Target, a RapZ C-terminal domain-containing protein from Lentzea: MKNTVLYRLISFSYLHNQPPEADLLFDVRRTMHEPPVFAGDLAGVDGRDHEVQQAVMAHPTAEAVVHLGTVFADTMSFQDKSCVIAIGCSHGRHRSVALVERLASELARFGLPTDVRHMRLELLENPPAGGGVG

Starting design, an 85-residue minibinder: QPDFKDRIKNSHRTLKKFFKALPEGVSDEDKEEAEEILDEFDEIYDEVEDGDVEDDPELQEFFLELLERVIKVLTKILNTPKPKQ

The predicted pose of the binder on its target:
Amino acid sequence: MKNTVLYRLISFSYLHNQPPEADLLFDVRRTMHEPPVFAGDLAGVDGRDHEVQQAVMAHPTAEAVVHLGTVFADTMSFQDKSCVIAIGCSHGRHRSVALVERLASELARFGLPTDVRHMRLELLENPPAGGGVG
Amino acid sequence: QPDFKDRIKNSHRTLKKFFKALPEGVSDEDKEEAEEILDEFDEIYDEVEDGDVEDDPELQEFFLELLERVIKVLTKILNTPKPKQ
């Protein structure tokens, strides 16, 4: 049996994380303006939430990012190669998280197994262990 | 069994839409590079659509390598923020 390749999908914050090493990296800070609703009605949720995903996917660039990422991973799968795809936005809570979640959903529909990591959300949920200051 | 042509049609449509709506700040050199690689992709895409690509593994492999290159060029262009002074 051939090895099972895993497609790693990473969201991150340019303000709070080191950009990860990746085979394909999308920087959406300048190409996708953050919708104002993320400071209002959706401020309490992150890009794993359906309404955030719908708001992000309303931008035409979001479709392009998800499609380019999907085609890239699909291309790698035809060649029996794994890959790492990273998507970064400024705060790492809405745009990049939503895009990674939609990319993961799309790859799952193609039968491509994924490993999803949201680097900013990890920091928010698991603050550094030496953090007596915080 | 895969819908190779359908996936490639979706990719072609997405690439054309992306090129038509390039983000602000893309340099003239990057636009020219995108036009060149999209022209190359269009030529091979026509062969893929007109031919028996489902029965031609060498054409499939050649096209997949071209597609990987196209995606990387367009991703570079998508990632082109304005330089800081």

The site combines a helical stretch of the target from Thr61 to Gln79, a strand from Leu24 to Asp27, and nearby loop residues, including Arg30 and Thr31. The binder meets it mainly with its first and fourth helices. Every structure and binding outcome here comes from computation, not experiment. Each variant makes one substitution in the current lead, the best design so far.

Problem: Phe18, in the binder's first helix, rests on target Ala64. With tryptophan in place of Phe18, is affinity predicted to rise or fall?

Solution: It is predicted to fall. The tryptophan only grazes target Thr61, and the binder shifts, losing contacts from its fourth helix. The larger ring probably does not fit.

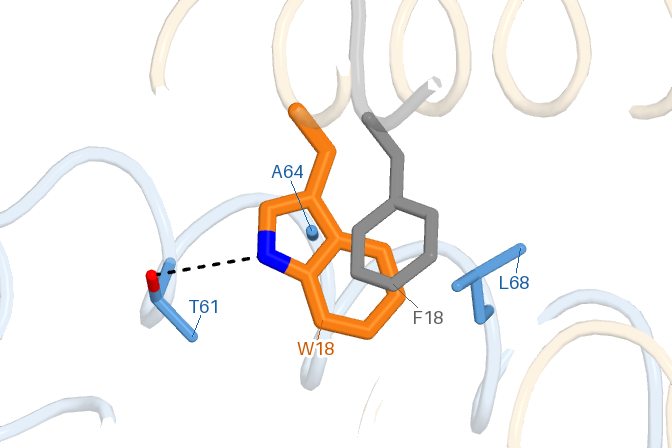
Tryptophan (orange) in place of Phe18 (gray), with target Thr61, Ala64 and Leu68 (blue). Dashes in these pictures mark polar contacts in a single prediction; the description keeps to bonds found in a majority of the models.

Problem: Leu78, in the binder's fourth helix, lies against target Phe26. How should a variant with glutamate in place of Leu78 rank in predicted binding?

Solution: Below the current lead. The binder shifts, and the glutamate hydrogen-bonds to the target's Arg29–Thr31 loop. Leaving Phe26 and approaching the like charge of target Asp27 likely outweigh those bonds.

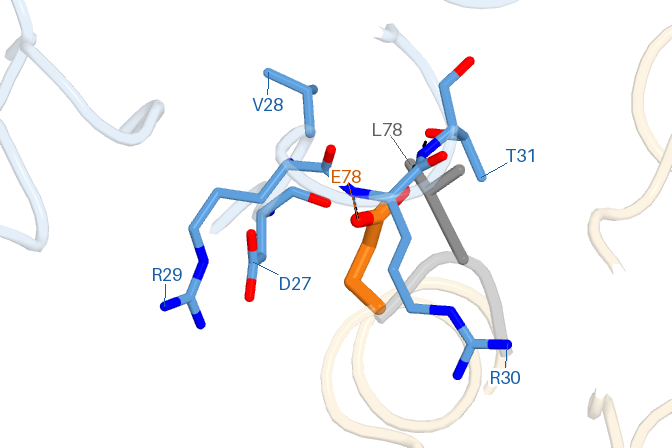
Glutamate in place of Leu78, the old binder overlaid on the new pose, with target Asp27 through Thr31.

Problem: Binder Arg7, in the first helix, forms a salt bridge with target Asp74. True or false: tyrosine in place of Arg7 leaves predicted binding about equal.

Solution: False; it is predicted to be worse. Tyrosine touches target His67, Thr70, Val71 and Phe110 and hydrogen-bonds to Glu106, but the binder moves. The new contacts apparently cannot repay the lost charge pair.

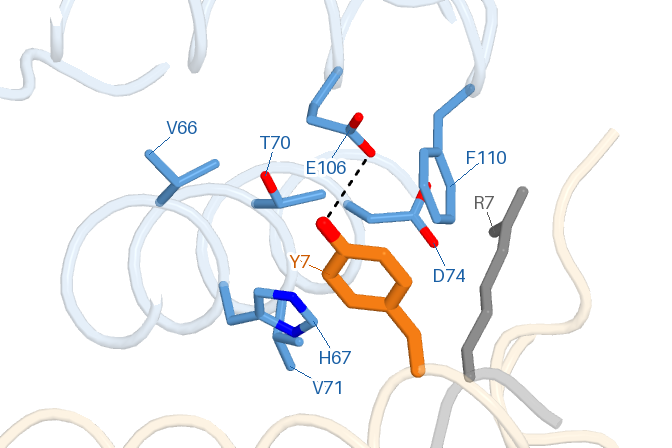
Tyrosine in place of Arg7, with target His67, Thr70, Val71, Asp74, Glu106 and Phe110.

Problem: Leu22, in a binder loop, has no consistent target contact. Is predicted binding preserved with isoleucine in place of Leu22?

Solution: Preserved and greatly improved, so this variant becomes the current lead. Isoleucine makes no steady contact either, though binder Leu15 gains target Val71 and binder Thr14 loses target His67. The effect may be indirect; the contacts do not explain its size.

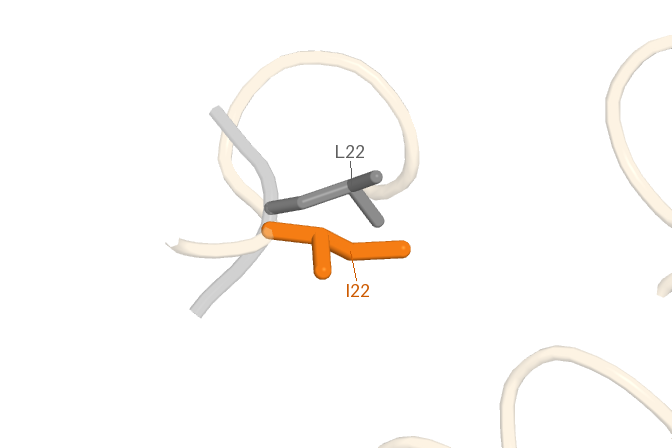
Isoleucine in place of Leu22, the old binder overlaid on the new pose, with no target residue close enough to show.

Problem: Binder Phe18 now touches target Ala64, His67 and Leu68. Describe the predicted binding with isoleucine in place of Phe18.

Solution: The variant is predicted to bind more tightly and takes over as the current lead, keeping Ile22. Ile18 holds target Ala64 and Leu68, while binder Thr14 regains target His67. A compact hydrophobic side chain seems to let the helices sit together better.

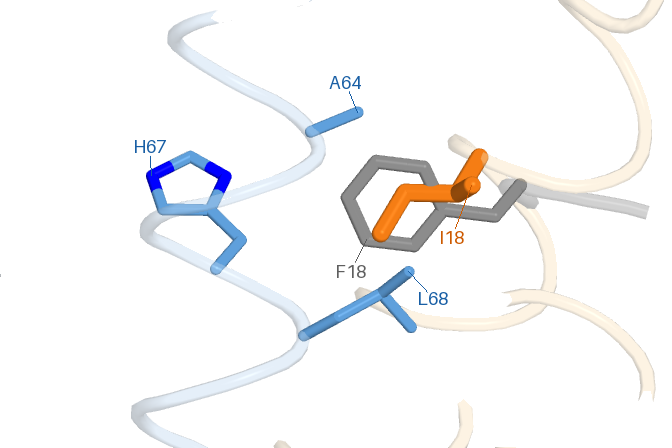
Isoleucine in place of Phe18, with target Ala64, His67 and Leu68.

Problem: Pro81, in the binder's tail, touches target Arg30. Does isoleucine in place of Pro81 gain or lose predicted affinity?

Solution: Neither, so the current lead stands. Isoleucine touches target Thr31 instead, apparently an even trade at the edge of the site.

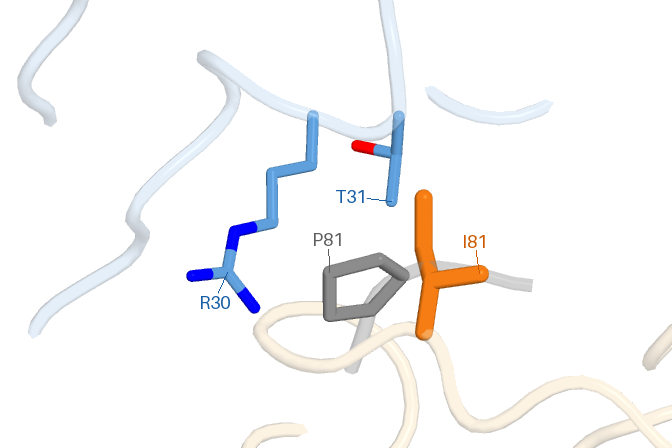
Isoleucine in place of Pro81, with target Arg30 and Thr31.

Problem: Pro83, farther along the binder's tail, has no lasting target contact. Where should alanine in place of Pro83 rank in predicted binding?

Solution: About level with the current lead, which is retained. Alanine also stays clear of the target, suggesting that this position contributes little.

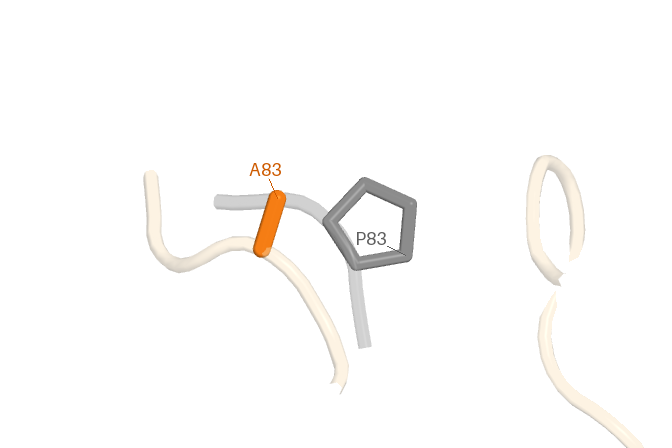
Alanine in place of Pro83, with no target residue close enough to show.

Problem: Thr14, in the binder's first helix, contacts target His67 and Val71. True or false: a variant with tyrosine in place of Thr14 is expected to bind about as well as the current lead.

Solution: False; it is expected to bind worse. Tyrosine touches the same residues, so the contacts give no clear reason. Its ring may be too bulky between the helices.

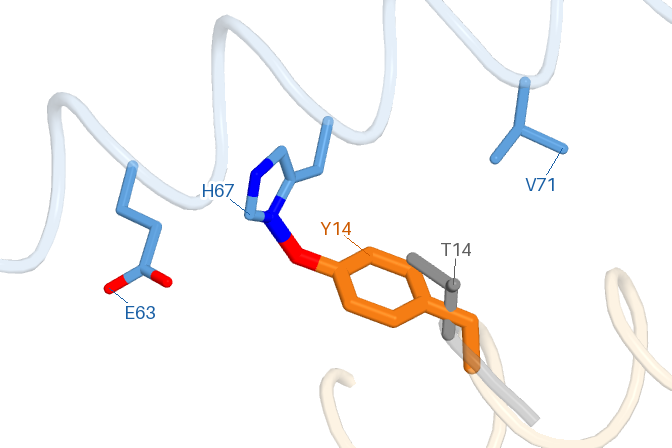
Tyrosine in place of Thr14, with target Glu63, His67 and Val71.

Problem: Glu68, in the binder's fourth helix, lies against target Phe72 and Met76. Is predicted binding preserved with lysine in place of Glu68?

Solution: Yes, essentially, and the current lead stays. Lysine keeps both contacts, adds target Thr75 and hydrogen-bonds to Gln79, but approaches the positive charge of target Lys81. These effects may cancel, or charge may matter little here.

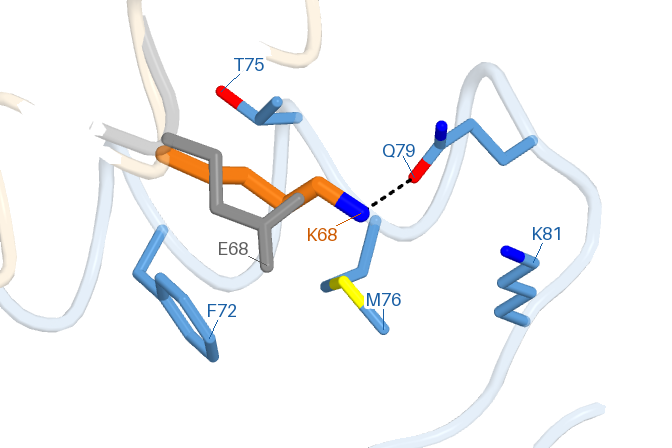
Lysine in place of Glu68, with target Phe72, Thr75, Met76, Gln79 and Lys81.

Problem: Binder Ile18 sits on target Ala64 and Leu68. Describe the predicted binding with tryptophan in place of Ile18.

Solution: It is predicted to be far weaker. Tryptophan reaches the same residues, but binder Leu78 loses target Thr61. Isoleucine beats phenylalanine here and tryptophan trails both, which suggests limited room.

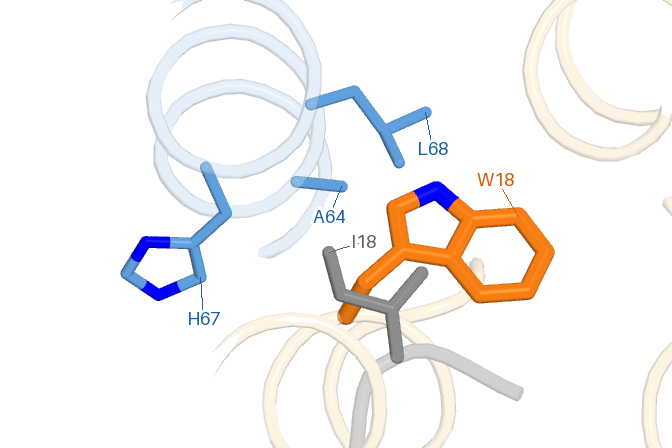
Tryptophan in place of Ile18, with target Ala64, His67 and Leu68.

Problem: Ile71, in the binder's fourth helix, nestles against target Leu24, Val71 and Phe72. Does alanine in place of Ile71 raise or lower predicted affinity?

Solution: It lowers predicted affinity sharply. The binder adopts a different pose, with alanine touching target Leu24 and Phe26. A methyl group is probably too small to anchor the helix in this hydrophobic patch.

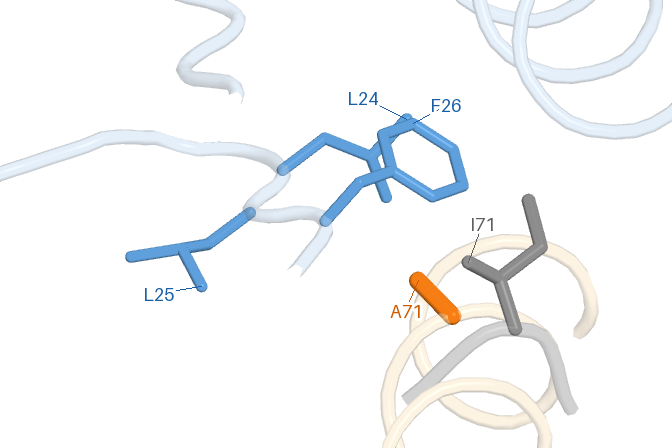
Alanine in place of Ile71, the old binder overlaid on the new pose, with target Leu24, Leu25 and Phe26.

Problem: Pro2, in the binder's opening loop, has no regular target contact. How should glycine in place of Pro2 rank in predicted binding?

Solution: Roughly level with the current lead, which remains. Glycine forms no steady contact either, so added flexibility here seems unimportant.

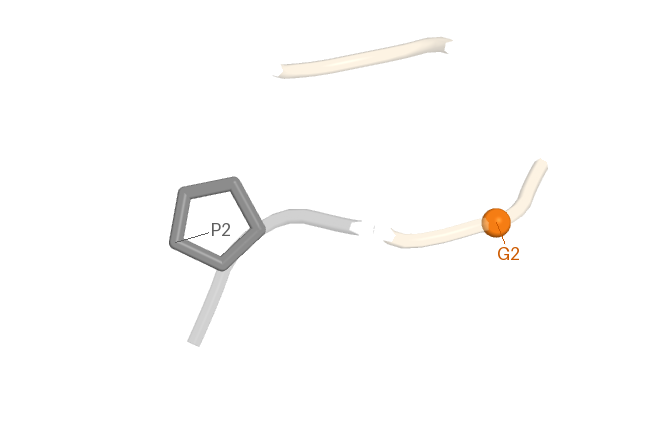
Glycine in place of Pro2, the old binder overlaid on the new pose, with no target residue close enough to show.

Problem: Binder Glu68 touches target Phe72 and Met76. True or false: leucine in place of Glu68 leaves predicted binding about equal.

Solution: True, so the current lead is unchanged. Leucine keeps both contacts and adds target Thr75. Since negative, positive and nonpolar side chains fare alike, their shared carbon stem may be all this position needs.

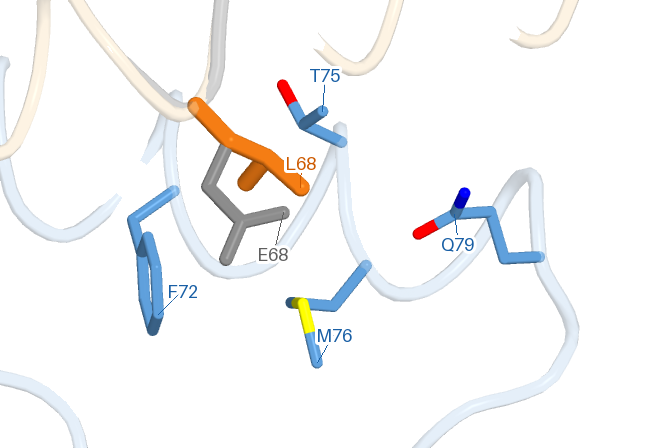
Leucine in place of Glu68, with target Phe72, Thr75, Met76 and Gln79.

Problem: Binder Ile71 meets target Leu24, Val71 and Phe72. Is predicted binding preserved with leucine in place of Ile71?

Solution: No, it is reduced, although leucine keeps those partners and adds target Leu68. The contacts alone do not account for this. Taken with the alanine variant, it suggests that both size and branching matter.

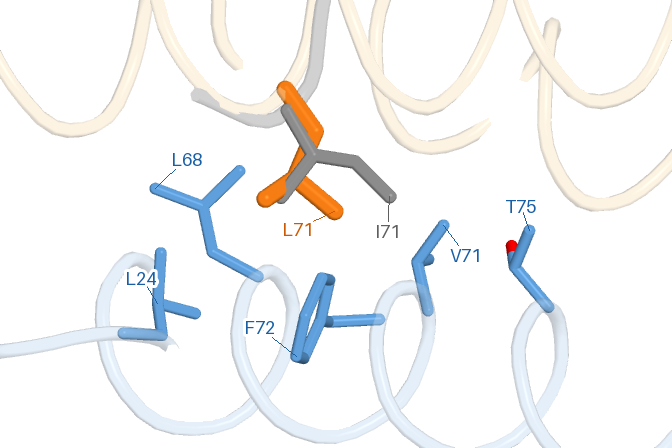
Leucine in place of Ile71, with target Leu24, Leu68, Val71, Phe72 and Thr75.

Problem: Binder Leu78 now contacts target Phe26, Thr61, Ala64 and Val65. Describe the predicted binding with methionine in place of Leu78.

Solution: It is much the same, and the current lead is kept. Methionine retains only target Thr61 and Ala64. Given the glutamate result, staying nonpolar may matter more than any particular contact.

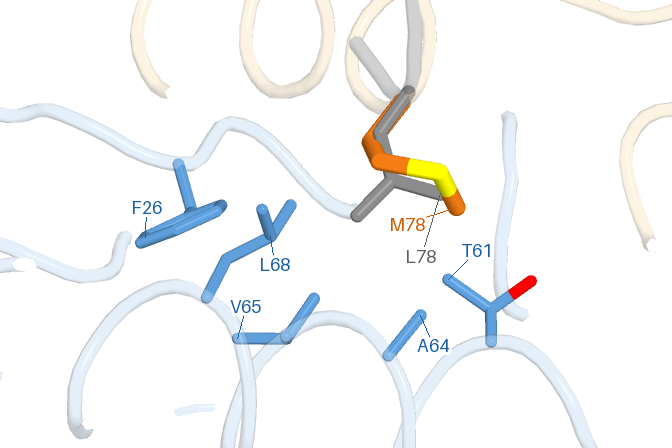
Methionine in place of Leu78, with target Phe26, Thr61, Ala64, Val65 and Leu68.

Problem: Lys82, in the binder's tail, has no persistent target contact in the current lead. Does arginine in place of Lys82 gain or lose predicted affinity?

Solution: Neither, and the substitution is not adopted. Arginine just brushes target Arg30 and Thr31, while binder Leu78 loses target Thr61. These changes seem too peripheral to matter.

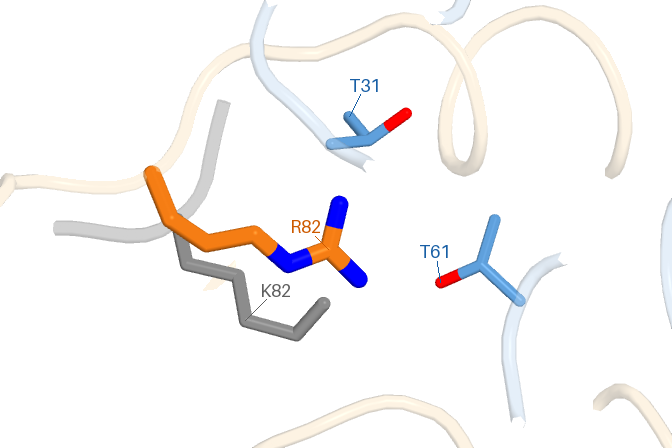
Arginine in place of Lys82, with target Thr31 and Thr61.

Problem: Leu15, in the binder's first helix, leans on target Val71. Where should arginine in place of Leu15 rank in predicted binding?

Solution: Far below the current lead. Arginine finds no stable partner, and binder Leu78 loses target Thr61. A charged group likely suits this hydrophobic surface poorly.

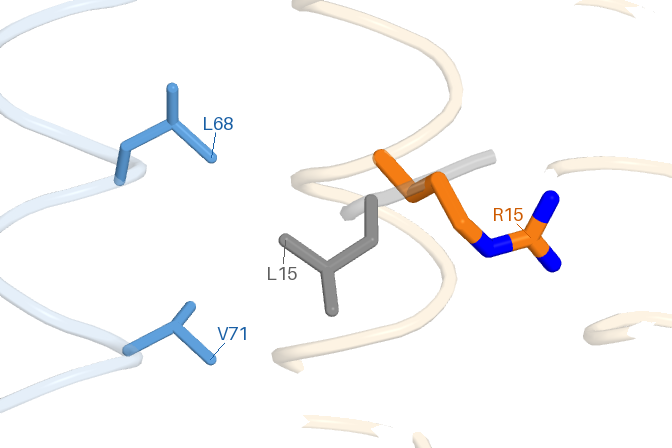
Arginine in place of Leu15, with target Leu68 and Val71.

Problem: Leu64, in the binder's fourth helix, touches target Thr75, Phe78 and Gln79. True or false: lysine in place of Leu64 leaves predicted binding about equal.

Solution: False; it is predicted to be much worse. Lysine keeps target Phe78 and Gln79 but loses Thr75, probably giving up snug nonpolar packing while adding a charge that is costly to bury.

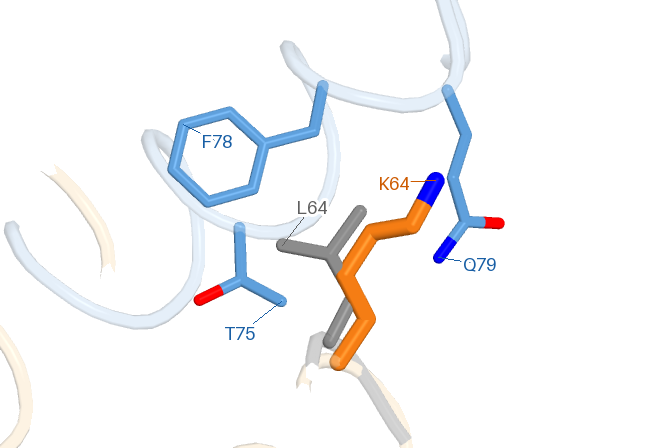
Lysine in place of Leu64, with target Thr75, Phe78 and Gln79.

Problem: Binder Leu64 rests against target Thr75, Phe78 and Gln79. Is predicted binding preserved with glutamine in place of Leu64?

Solution: No, it drops, though less than with lysine. Glutamine hydrogen-bonds to target Gln79 but also loses Thr75, and binder Glu68 lets go of target Phe72. A hydrogen bond seems a poor substitute for leucine's packing.

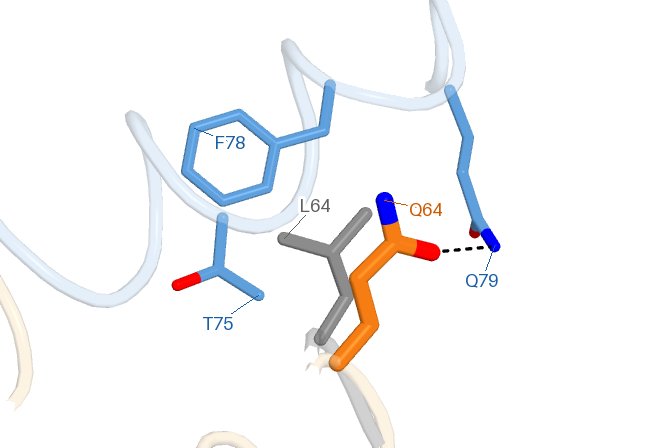
Glutamine in place of Leu64, with target Thr75, Phe78 and Gln79.

The best design overall carries isoleucine in place of both Phe18 and Leu22. It is predicted to bind far better than the starting design, with a confidently modelled interface.

Final design: QPDFKDRIKNSHRTLKKIFKAIPEGVSDEDKEEAEEILDEFDEIYDEVEDGDVEDDPELQEFFLELLERVIKVLTKILNTPKPKQ

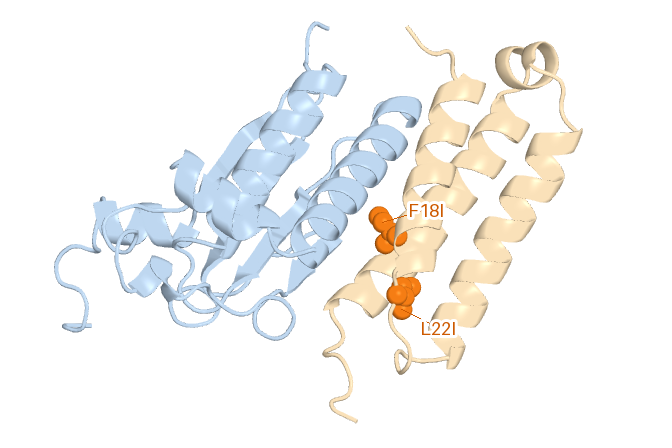
The final complex, with the target pale blue, the binder pale orange and the side chains changed from the start as orange spheres.

For this target, the predictions favor well-fitted aliphatic side chains on the binder's first and fourth helices. These are Ile71 against target Leu24, Val71 and Phe72; Leu64 against target Thr75 and Phe78; Leu15 against target Val71; Ile18 against target Ala64 and Leu68; and leucine or methionine at binder position 78. They also favor binder Arg7 paired with target Asp74, the small Thr14, and Ile22, whose benefit appears indirect.

Binder Phe4 on target Phe78, and binder Thr75 and Asn79 along the target's strand, complete the modelled interface but are untested. Binder positions 2, 68 and 81 to 83 tolerate the substitutions tried. The predictions argue against large rings at binder positions 14 and 18, shrinking or reshaping Ile71, a polar side chain at 64, and charges at 15, 64 and 78, even when a substitution brings new hydrogen bonds.